The target is a nuclear transport factor 2 family protein from Bacteroidota.

Target sequence: MKPTQLVFNFQLIEDKLNDAYVNNDCEKLEELLSNGWSIVEPSFGIISKTDFLKLMKEGKLVHSKMRKEVLQVKNFENIVIVISKGKNIGEYLNVPFDIEVWVTNIFRIENSRWVCILTQEAPIPCVVA

Starting binder sequence: GRRAAYFPATRAGRRLMVRLLRKYGLDEEHAPFLLRIVSYQVGRSSPREAERFVREVAARQRR

Backbone model:
Amino acid sequence: MKPTQLVFNFQLIEDKLNDAYVNNDCEKLEELLSNGWSIVEPSFGIISKTDFLKLMKEGKLVHSKMRKEVLQVKNFENIVIVISKGKNIGEYLNVPFDIEVWVTNIFRIENSRWVCILTQEAPIPCVVA
Amino acid sequence: GRRAAYFPATRAGRRLMVRLLRKYGLDEEHAPFLLRIVSYQVGRSSPREAERFVREVAARQRR
Repeated sequence: MKPTQLVFNFQLIEDKLNDAYVNNDCEKLEELLSNGWSIVEPSFGIISKTDFLKLMKEGKLVHSKMRKEVLQVKNFENIVIVISKGKNIGEYLNVPFDIEVWVTNIFRIENSRWVCILTQEAPIPCVVA
Repeated sequence: GRRAAYFPATRAGRRLMVRLLRKYGLDEEHAPFLLRIVSYQVGRSSPREAERFVREVAARQRR
């Protein structure tokens, strides 16, 4: 498969995941994220799937827009590493956020579907005049 | 004064956020996500700016 086709295919997969976040579709997220999934970020360290989805189910964390452009895909057969960049826009505890991030997602084939097993975000500080 | 936390997840920045949450009656469990917002979205966080932010958050919760 050509690199551009691989990027295109994983852009579709990333869009589905990000749409599930924006729609607060926790049932879809249960399917798209592995049971052992976690998210890693400098401000909060490691958060498990259960704990992360709980924040969404309880309405503490809400996304209104999440757009990530896939920039690189590294294919290792049943493991794919996706590097993207974009924005997380929403509210935490009704406090608005609009944070640009570098994202690394790791996907694995599970039951003939690509399932995200790890997300790491590297936020980009906003410059304030 | 102490230097403001300009980097996410710093020990000093976390401690300041926890103290501010206590001062304004907010649960300490919120420190990780609020620290992320003040550190990355505001761009530069002095103790004064962080306190103004937490005071505003507390006001939102009481409306």

Every structure and binding outcome described here was predicted by computation, and none was measured.

The first mutant combined F33V and R60E, and predicted binding was sharply reduced. In the template, the starting design, Phe33 on helix 3 lay against the target's Phe44, Ile47, Leu55, Leu61 and Tyr92, while Arg60 on helix 4 only grazed the target. The mutant had no reliable bound structure. Valine was probably too short to span that hydrophobic patch, although the charge reversal may also have mattered.

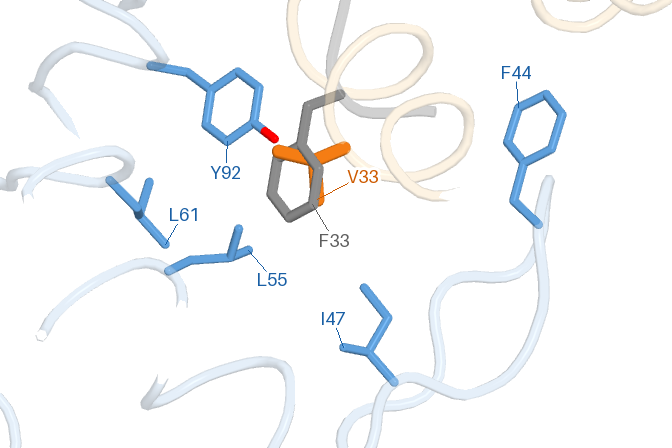
F33V beside target Phe44, Ile47, Leu55, Leu61 and Tyr92, with the old side chain gray, the new one orange and the target's residues blue. In every panel, a dashed line is a polar contact in that particular model; the text follows the consensus of the predictions, so the two can differ.

E29V with H30Q was computed to be strongly unfavorable. On the binder's helix 3, Glu29 had formed a salt bridge with target Lys60, and His30 had hydrogen-bonded to target Tyr92 while resting against it and Leu93. The mutant could not be placed with confidence. Valine cannot pair with lysine, and glutamine may have been a poor substitute for the histidine ring.

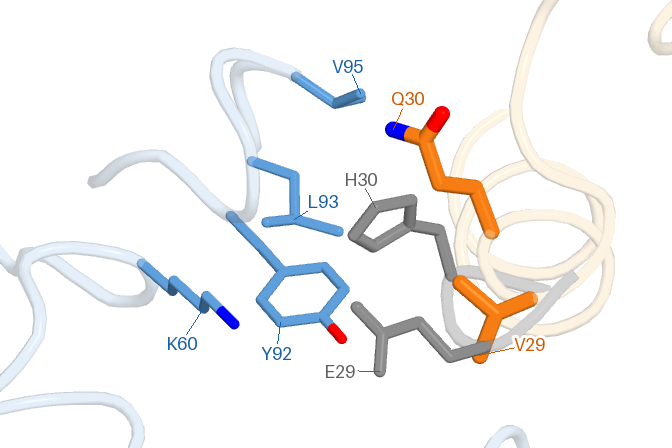
H30Q and E29V with target Lys60, Tyr92, Leu93 and Val95.

Pairing H30Y with L34N was expected to hurt binding badly. Binder His30 and Leu34, a helical turn apart, had both contacted target Tyr92, and without them no dependable pose emerged. Tyrosine may have been too bulky at position 30, or polar asparagine unable to replace leucine's hydrophobic cover.

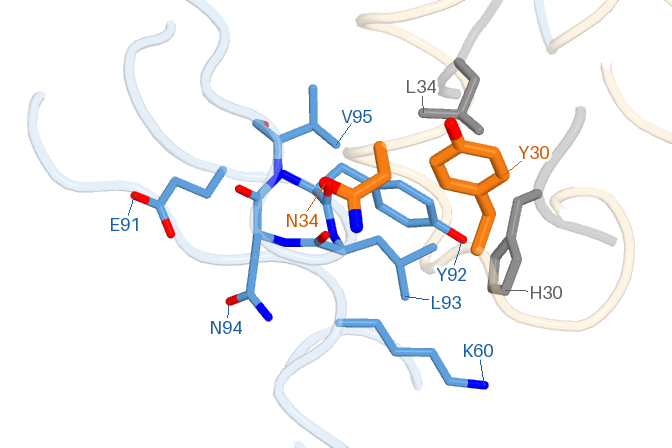
H30Y and L34N, laid onto the template's pose, near target Lys60, Tyr92, Leu93 and Val95.

Predicted binding fell steeply with F33N and R36E. Binder Arg36 had made salt bridges with the target's Glu41 and Glu121 and lain along its Ser43, Phe44 and Ile99. Glutamate would bring a negative charge to those acids, while asparagine would offer the hydrophobic patch around binder position 33 a small polar group. Either could explain why the model found no convincing complex.

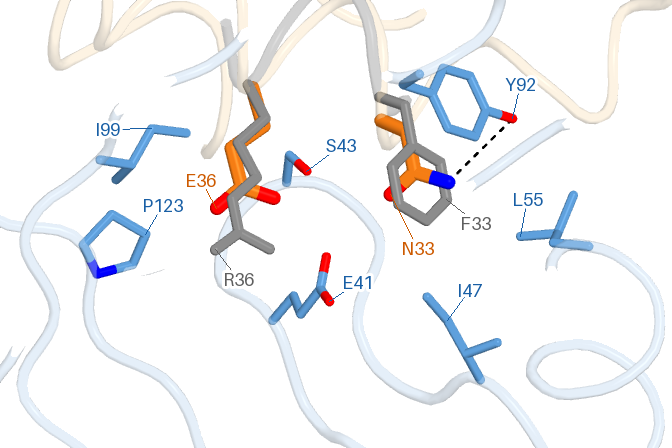
R36E and F33N with target Glu41, Ser43, Ile47, Leu55, Tyr92 and Ile99.

The mutant carrying F33L and Y40R was also computed to be highly unfavorable. Binder Tyr40, further along helix 3, had rested on target Pro123 and Pro125, with a main-chain hydrogen bond to target Cys126. The mutant's position was uncertain. Aromatic rings pack well on prolines, which a flexible arginine may not have matched, and leucine kept the hydrophobicity of binder Phe33 but not its broad face.

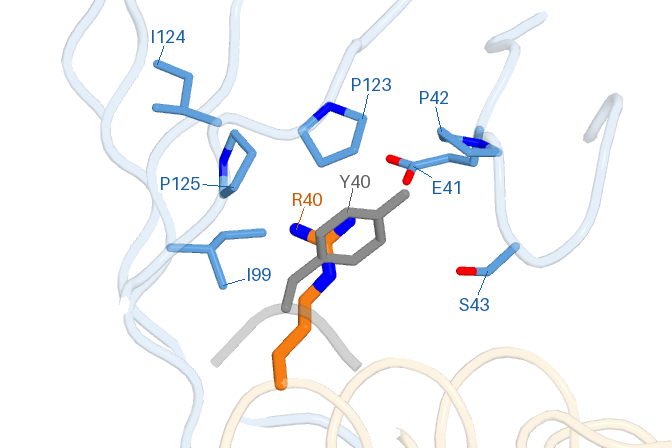
Y40R with target Glu41, Ile99, Pro123, Ile124 and Pro125.

H30N together with L34K greatly reduced predicted binding. Both edits altered binder residues that had met target Tyr92, and no trustworthy pose remained. A charged lysine plausibly suited that ring less well than leucine had, though the asparagine could have shared the blame.

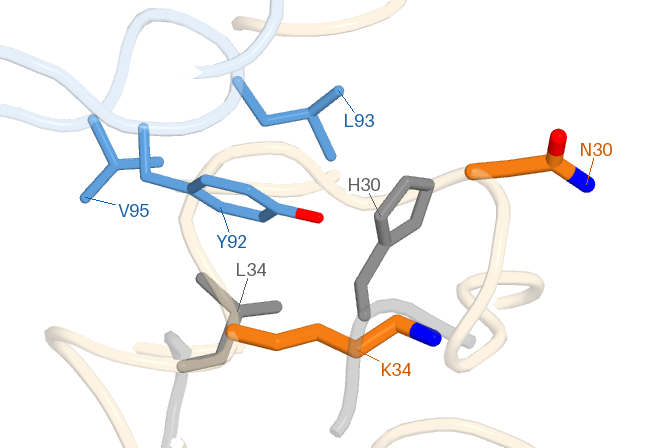
H30N and L34K, laid onto the template's pose, beside target Tyr92, Leu93 and Val95.

With H30D and G43P, predicted binding was improved. Binder Asp30 kept histidine's hydrogen bond to target Tyr92 and its packing on Tyr92 and Leu93, and added a salt bridge to target Lys60. Pro43, in the binder's loop after helix 3, only brushed the target, as glycine had, but may have stiffened that loop. The new charge pair was a likely contributor, though neither edit was tested alone. This mutant became the template, carrying both edits forward.

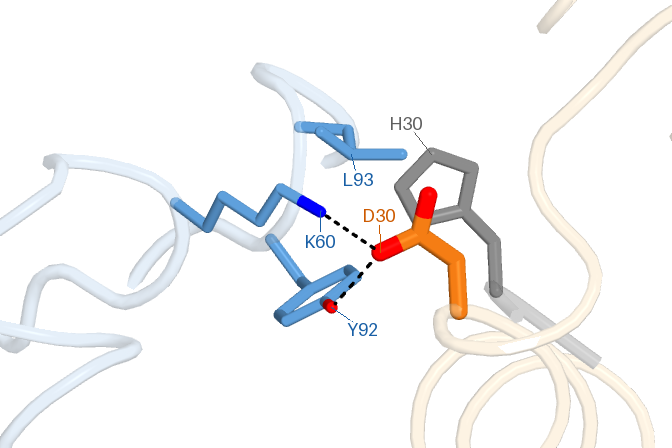
H30D with target Lys60, Tyr92 and Leu93.

A12L and Y40H were expected to hurt binding. Position 12, on the binder's helix 2, had no lasting target contact before or after. His40 retained tyrosine's contacts with target Pro123, Pro125 and Cys126, while binder Ala9 slipped off target Pro42. The smaller ring may have packed less fully, but the contacts gave no clear explanation.

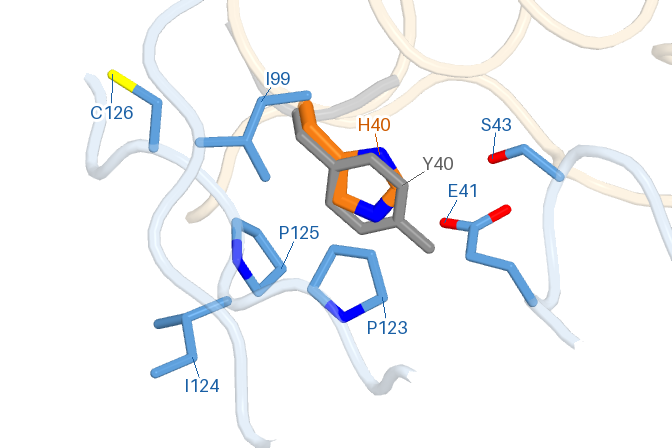
Y40H with target Ile99, Pro123, Ile124, Pro125 and Cys126.

Introducing D30F and F33Y reduced predicted binding drastically. Phenylalanine could supply neither the salt bridge nor the hydrogen bond of binder Asp30. Tyrosine added a hydroxyl to a ring that in this template sat among the target's Phe44, Phe52, Leu55, Leu61 and Tyr92, where burying a polar group could be costly. No credible pose was available to distinguish these possibilities.

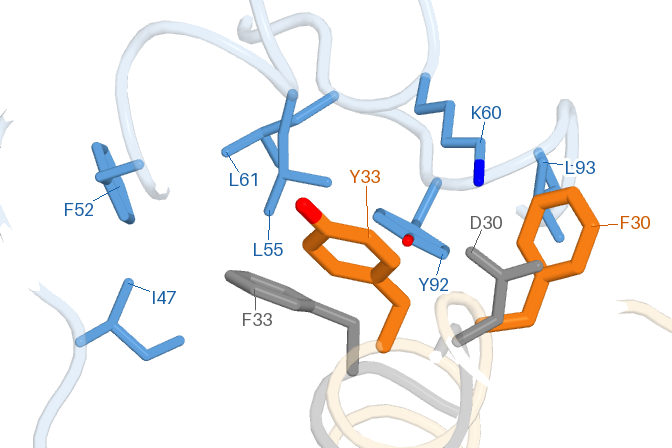
F33Y and D30F, laid onto the template's pose, with target Phe52, Leu55, Lys60, Leu61, Tyr92 and Leu93.

R14S with R60W was computed to be very unfavorable. Arg14 had reached from the binder's helix 2 to lie on target Phe44, and binder Arg60 now hydrogen-bonded to the backbone of target Asn94. The mutant had no well-defined placement. Serine was presumably too short to cover the same distance, and tryptophan lacked arginine's flexible polar tip.

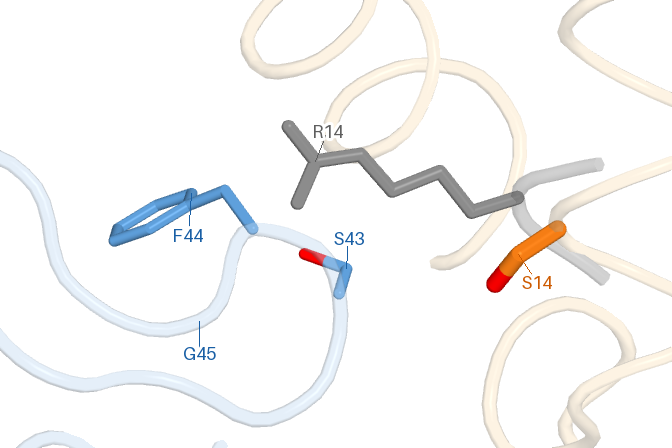
R14S, laid onto the template's pose, near target Ser43, Phe44 and Gly45.

Predicted binding was much reduced by I37L and Q41I. On the binder's helix 3, Ile37 had packed against target Val95 and Phe97, and Gln41 had run along the strand from Phe97 to Ile99, hydrogen-bonding to the backbone of Asp98. The modelled pose became unreliable. An isoleucine side chain cannot make that bond, and leucine's different branching may have spoiled the fit at position 37.

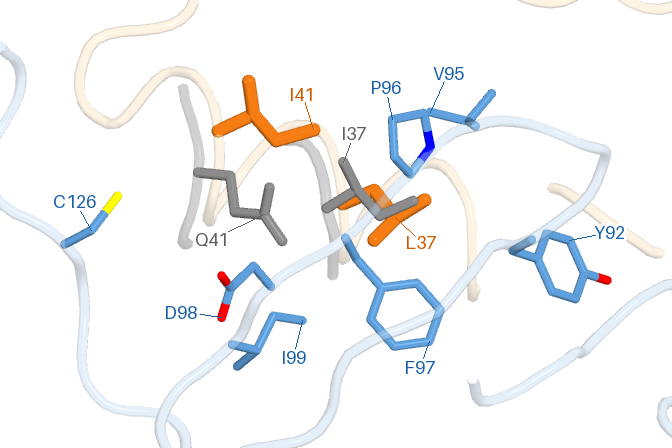
I37L and Q41I with target Val95, Pro96, Phe97, Asp98 and Ile99.

The combination of R2I and Q61V was expected to hurt. Position 2, on the binder's first helix, only skimmed the target's C-terminal end with either side chain. Gln61 on helix 4 had hydrogen-bonded to the backbone of target Leu93, whereas Val61 made no persistent contact. Losing that polar link was the likelier cause, although binder Phe33 also drew away from target Leu61.

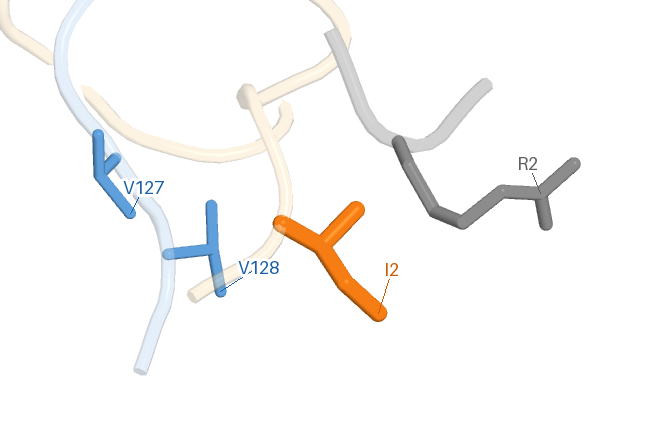
R2I near target Val127 and Val128, with the old binder laid onto the new pose.

Q41L plus R60Q was computed to be severely unfavorable. Binder Leu41 still touched target Phe97 and Ile99 but lost the hydrogen bond to the backbone of Asp98. Binder Gln60 failed to keep arginine's bond to target Asn94. Packing also thinned around binder Phe33 and Leu34. Hydrophobic contact apparently did not make up for the lost bonds to the target's main chain.

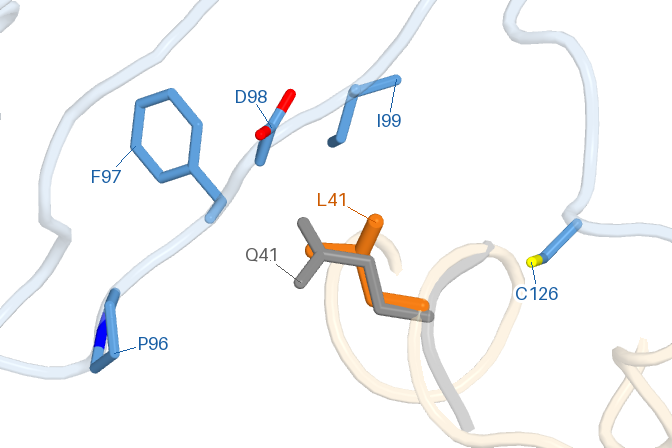
Q41L with target Pro96, Phe97, Asp98, Ile99 and Cys126.

For Y40F with R60W, predicted binding was reduced. Binder Phe40 preserved the contacts with target Pro123, Pro125 and Cys126, while binder Trp60 leaned on target Asn94 without arginine's hydrogen bond. That bond or the missing tyrosine hydroxyl might account for the decline. Since this mutant kept a pose, Trp60 alone probably had not caused the earlier collapse with R14S.

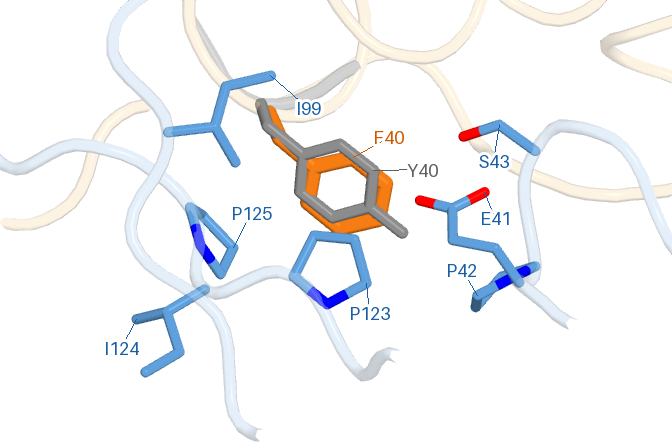
Y40F with target Glu41, Ile99, Pro123, Ile124 and Pro125.

A9N and D30N were expected to hurt binding considerably. Asn9, on the binder's helix 2, exchanged alanine's packing on target Pro42 and Ser43 for a hydrogen bond to Ser43. Binder Asn30 kept the contacts with target Tyr92 and Leu93 but lost the salt bridge to Lys60. Because asparagine resembles aspartate in shape, this suggested that the charge mattered, although A9N could have contributed.

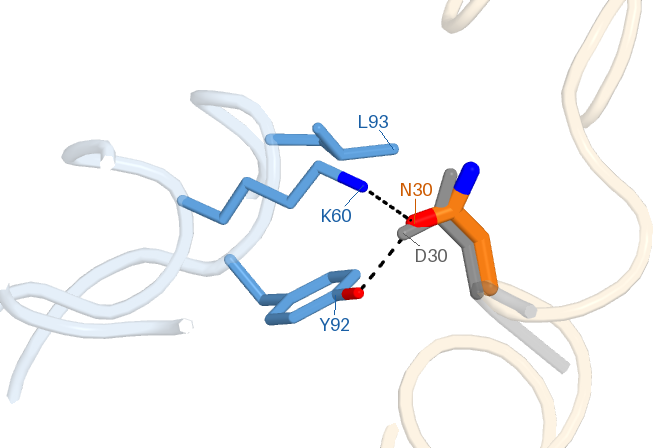
D30N with target Lys60, Tyr92 and Leu93.

S45P with Q61N greatly improved predicted binding. Binder Asn61 kept the hydrogen bond to the backbone of target Leu93, and also packed on that residue and hydrogen-bonded to Asn94. The shorter amide may have let helix 4 sit closer to this target loop. Binder position 45 stayed clear of the target, so any benefit from proline was probably indirect, through a stiffer loop. Binder Phe33 shifted from target Phe52 and Leu55 toward Phe97, and binder Tyr40 gained contact with target Ile99. Both edits passed into the new template, their separate effects unresolved.

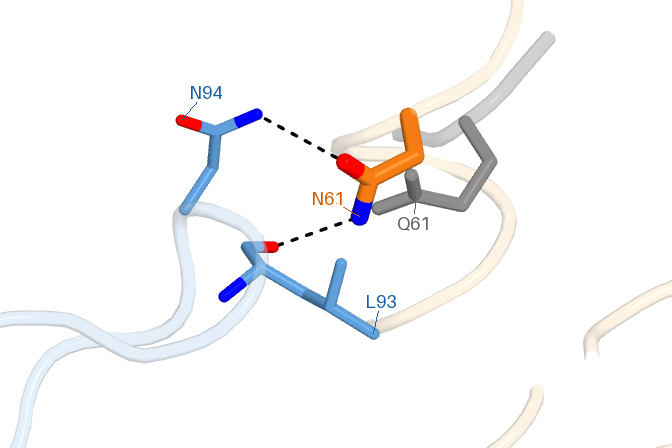
Q61N with target Leu93 and Asn94.

R11P and L16Y were computed to be strongly unfavorable. Neither position, both on the binder's helix 2, held a target contact before or after. Binder Phe33 moved from target Phe97 back toward Ile47, Phe52 and Leu55, but the contacts did not explain so large a loss. Proline may have distorted the helix, or the larger tyrosine disturbed the binder's own packing.

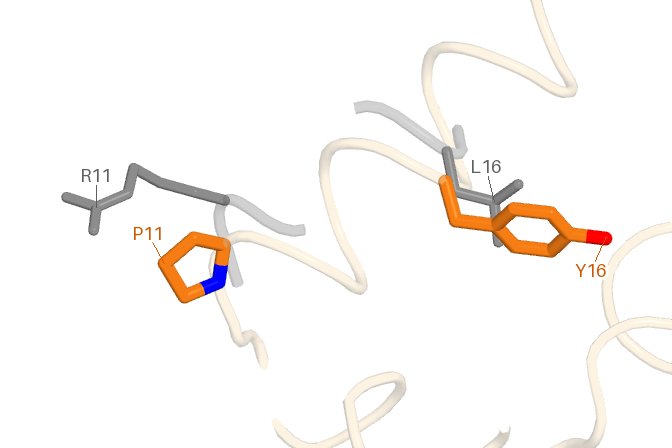
R11P and L16Y, with no target residue near enough to be drawn.

Under Y6R and N61D, predicted binding was heavily reduced. Tyr6 on the binder's first helix had rested on target Pro42, a contact arginine did not keep. Binder Asp61 lost asparagine's hold on target Leu93 and Asn94, and binder Val57 and Arg60 also gave up contacts with that loop. Unlike an amide, a carboxylate cannot donate a hydrogen bond to a backbone carbonyl, which may explain the loosening. A new salt bridge between binder Asp27 and target Lys60 evidently did not compensate.

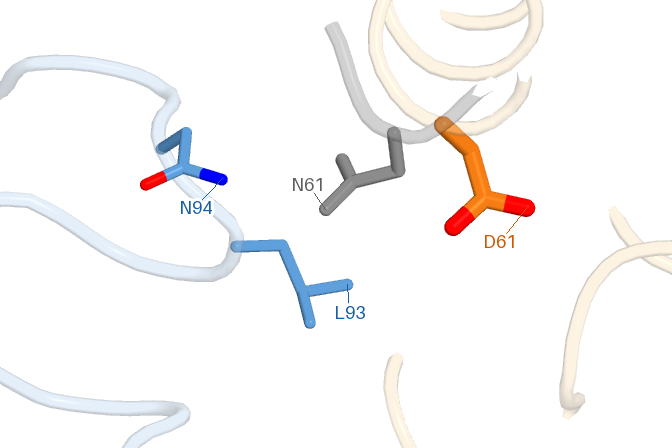
N61D with target Leu93 and Asn94.

The best design overall carried H30D, G43P, S45P and Q61N. Its modelled interface was confident, and its predicted binding was greatly improved over the start.

Final binder sequence: GRRAAYFPATRAGRRLMVRLLRKYGLDEEDAPFLLRIVSYQVPRPSPREAERFVREVAARNRR

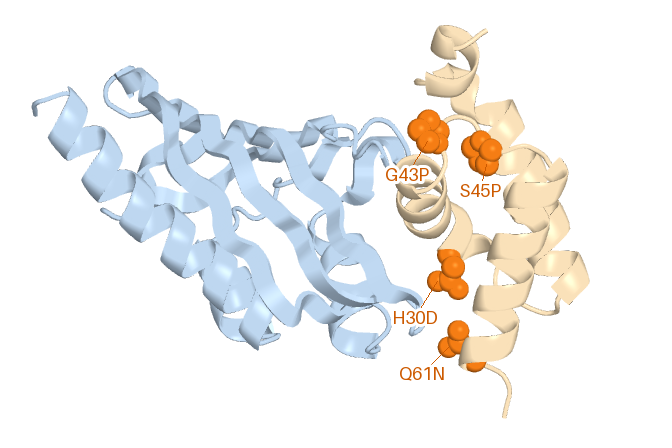
The whole final complex, with the target pale blue, the binder pale orange and the side chains that differ from the start as orange spheres.

Because edits always came in pairs, preferences at single positions remain inferences. The predictions favored a binder whose helix 3 carried most of the interface. They favored phenylalanine at position 33 against target Phe44, Leu61, Tyr92 and Phe97, flanked by hydrophobic Leu34 and Ile37. Charges were best matched to the target's, with binder Asp30 beside target Lys60 and binder Arg36 at target Glu41 and Glu121. Position 40 did best as tyrosine, which in the final design packed near target Ile99 and Pro123 and hydrogen-bonded to the backbone of Glu100 and Ile124.

On the binder's helix 4, the predictions favored Arg60 and the neutral amide of Asn61 for bonding to the target's Leu93 and Asn94, with binder Phe53 and Val57 covering target Val95. They also favored keeping binder Tyr6 and Arg14 near target Pro42 and Phe44, and were compatible with loop prolines at binder positions 43 and 45. They weighed against smaller or more polar residues at binder position 33, an uncharged residue at 30, an acid at 36 or 61, purely hydrophobic replacements for Gln41 or Asn61, and proline or added bulk in helix 2.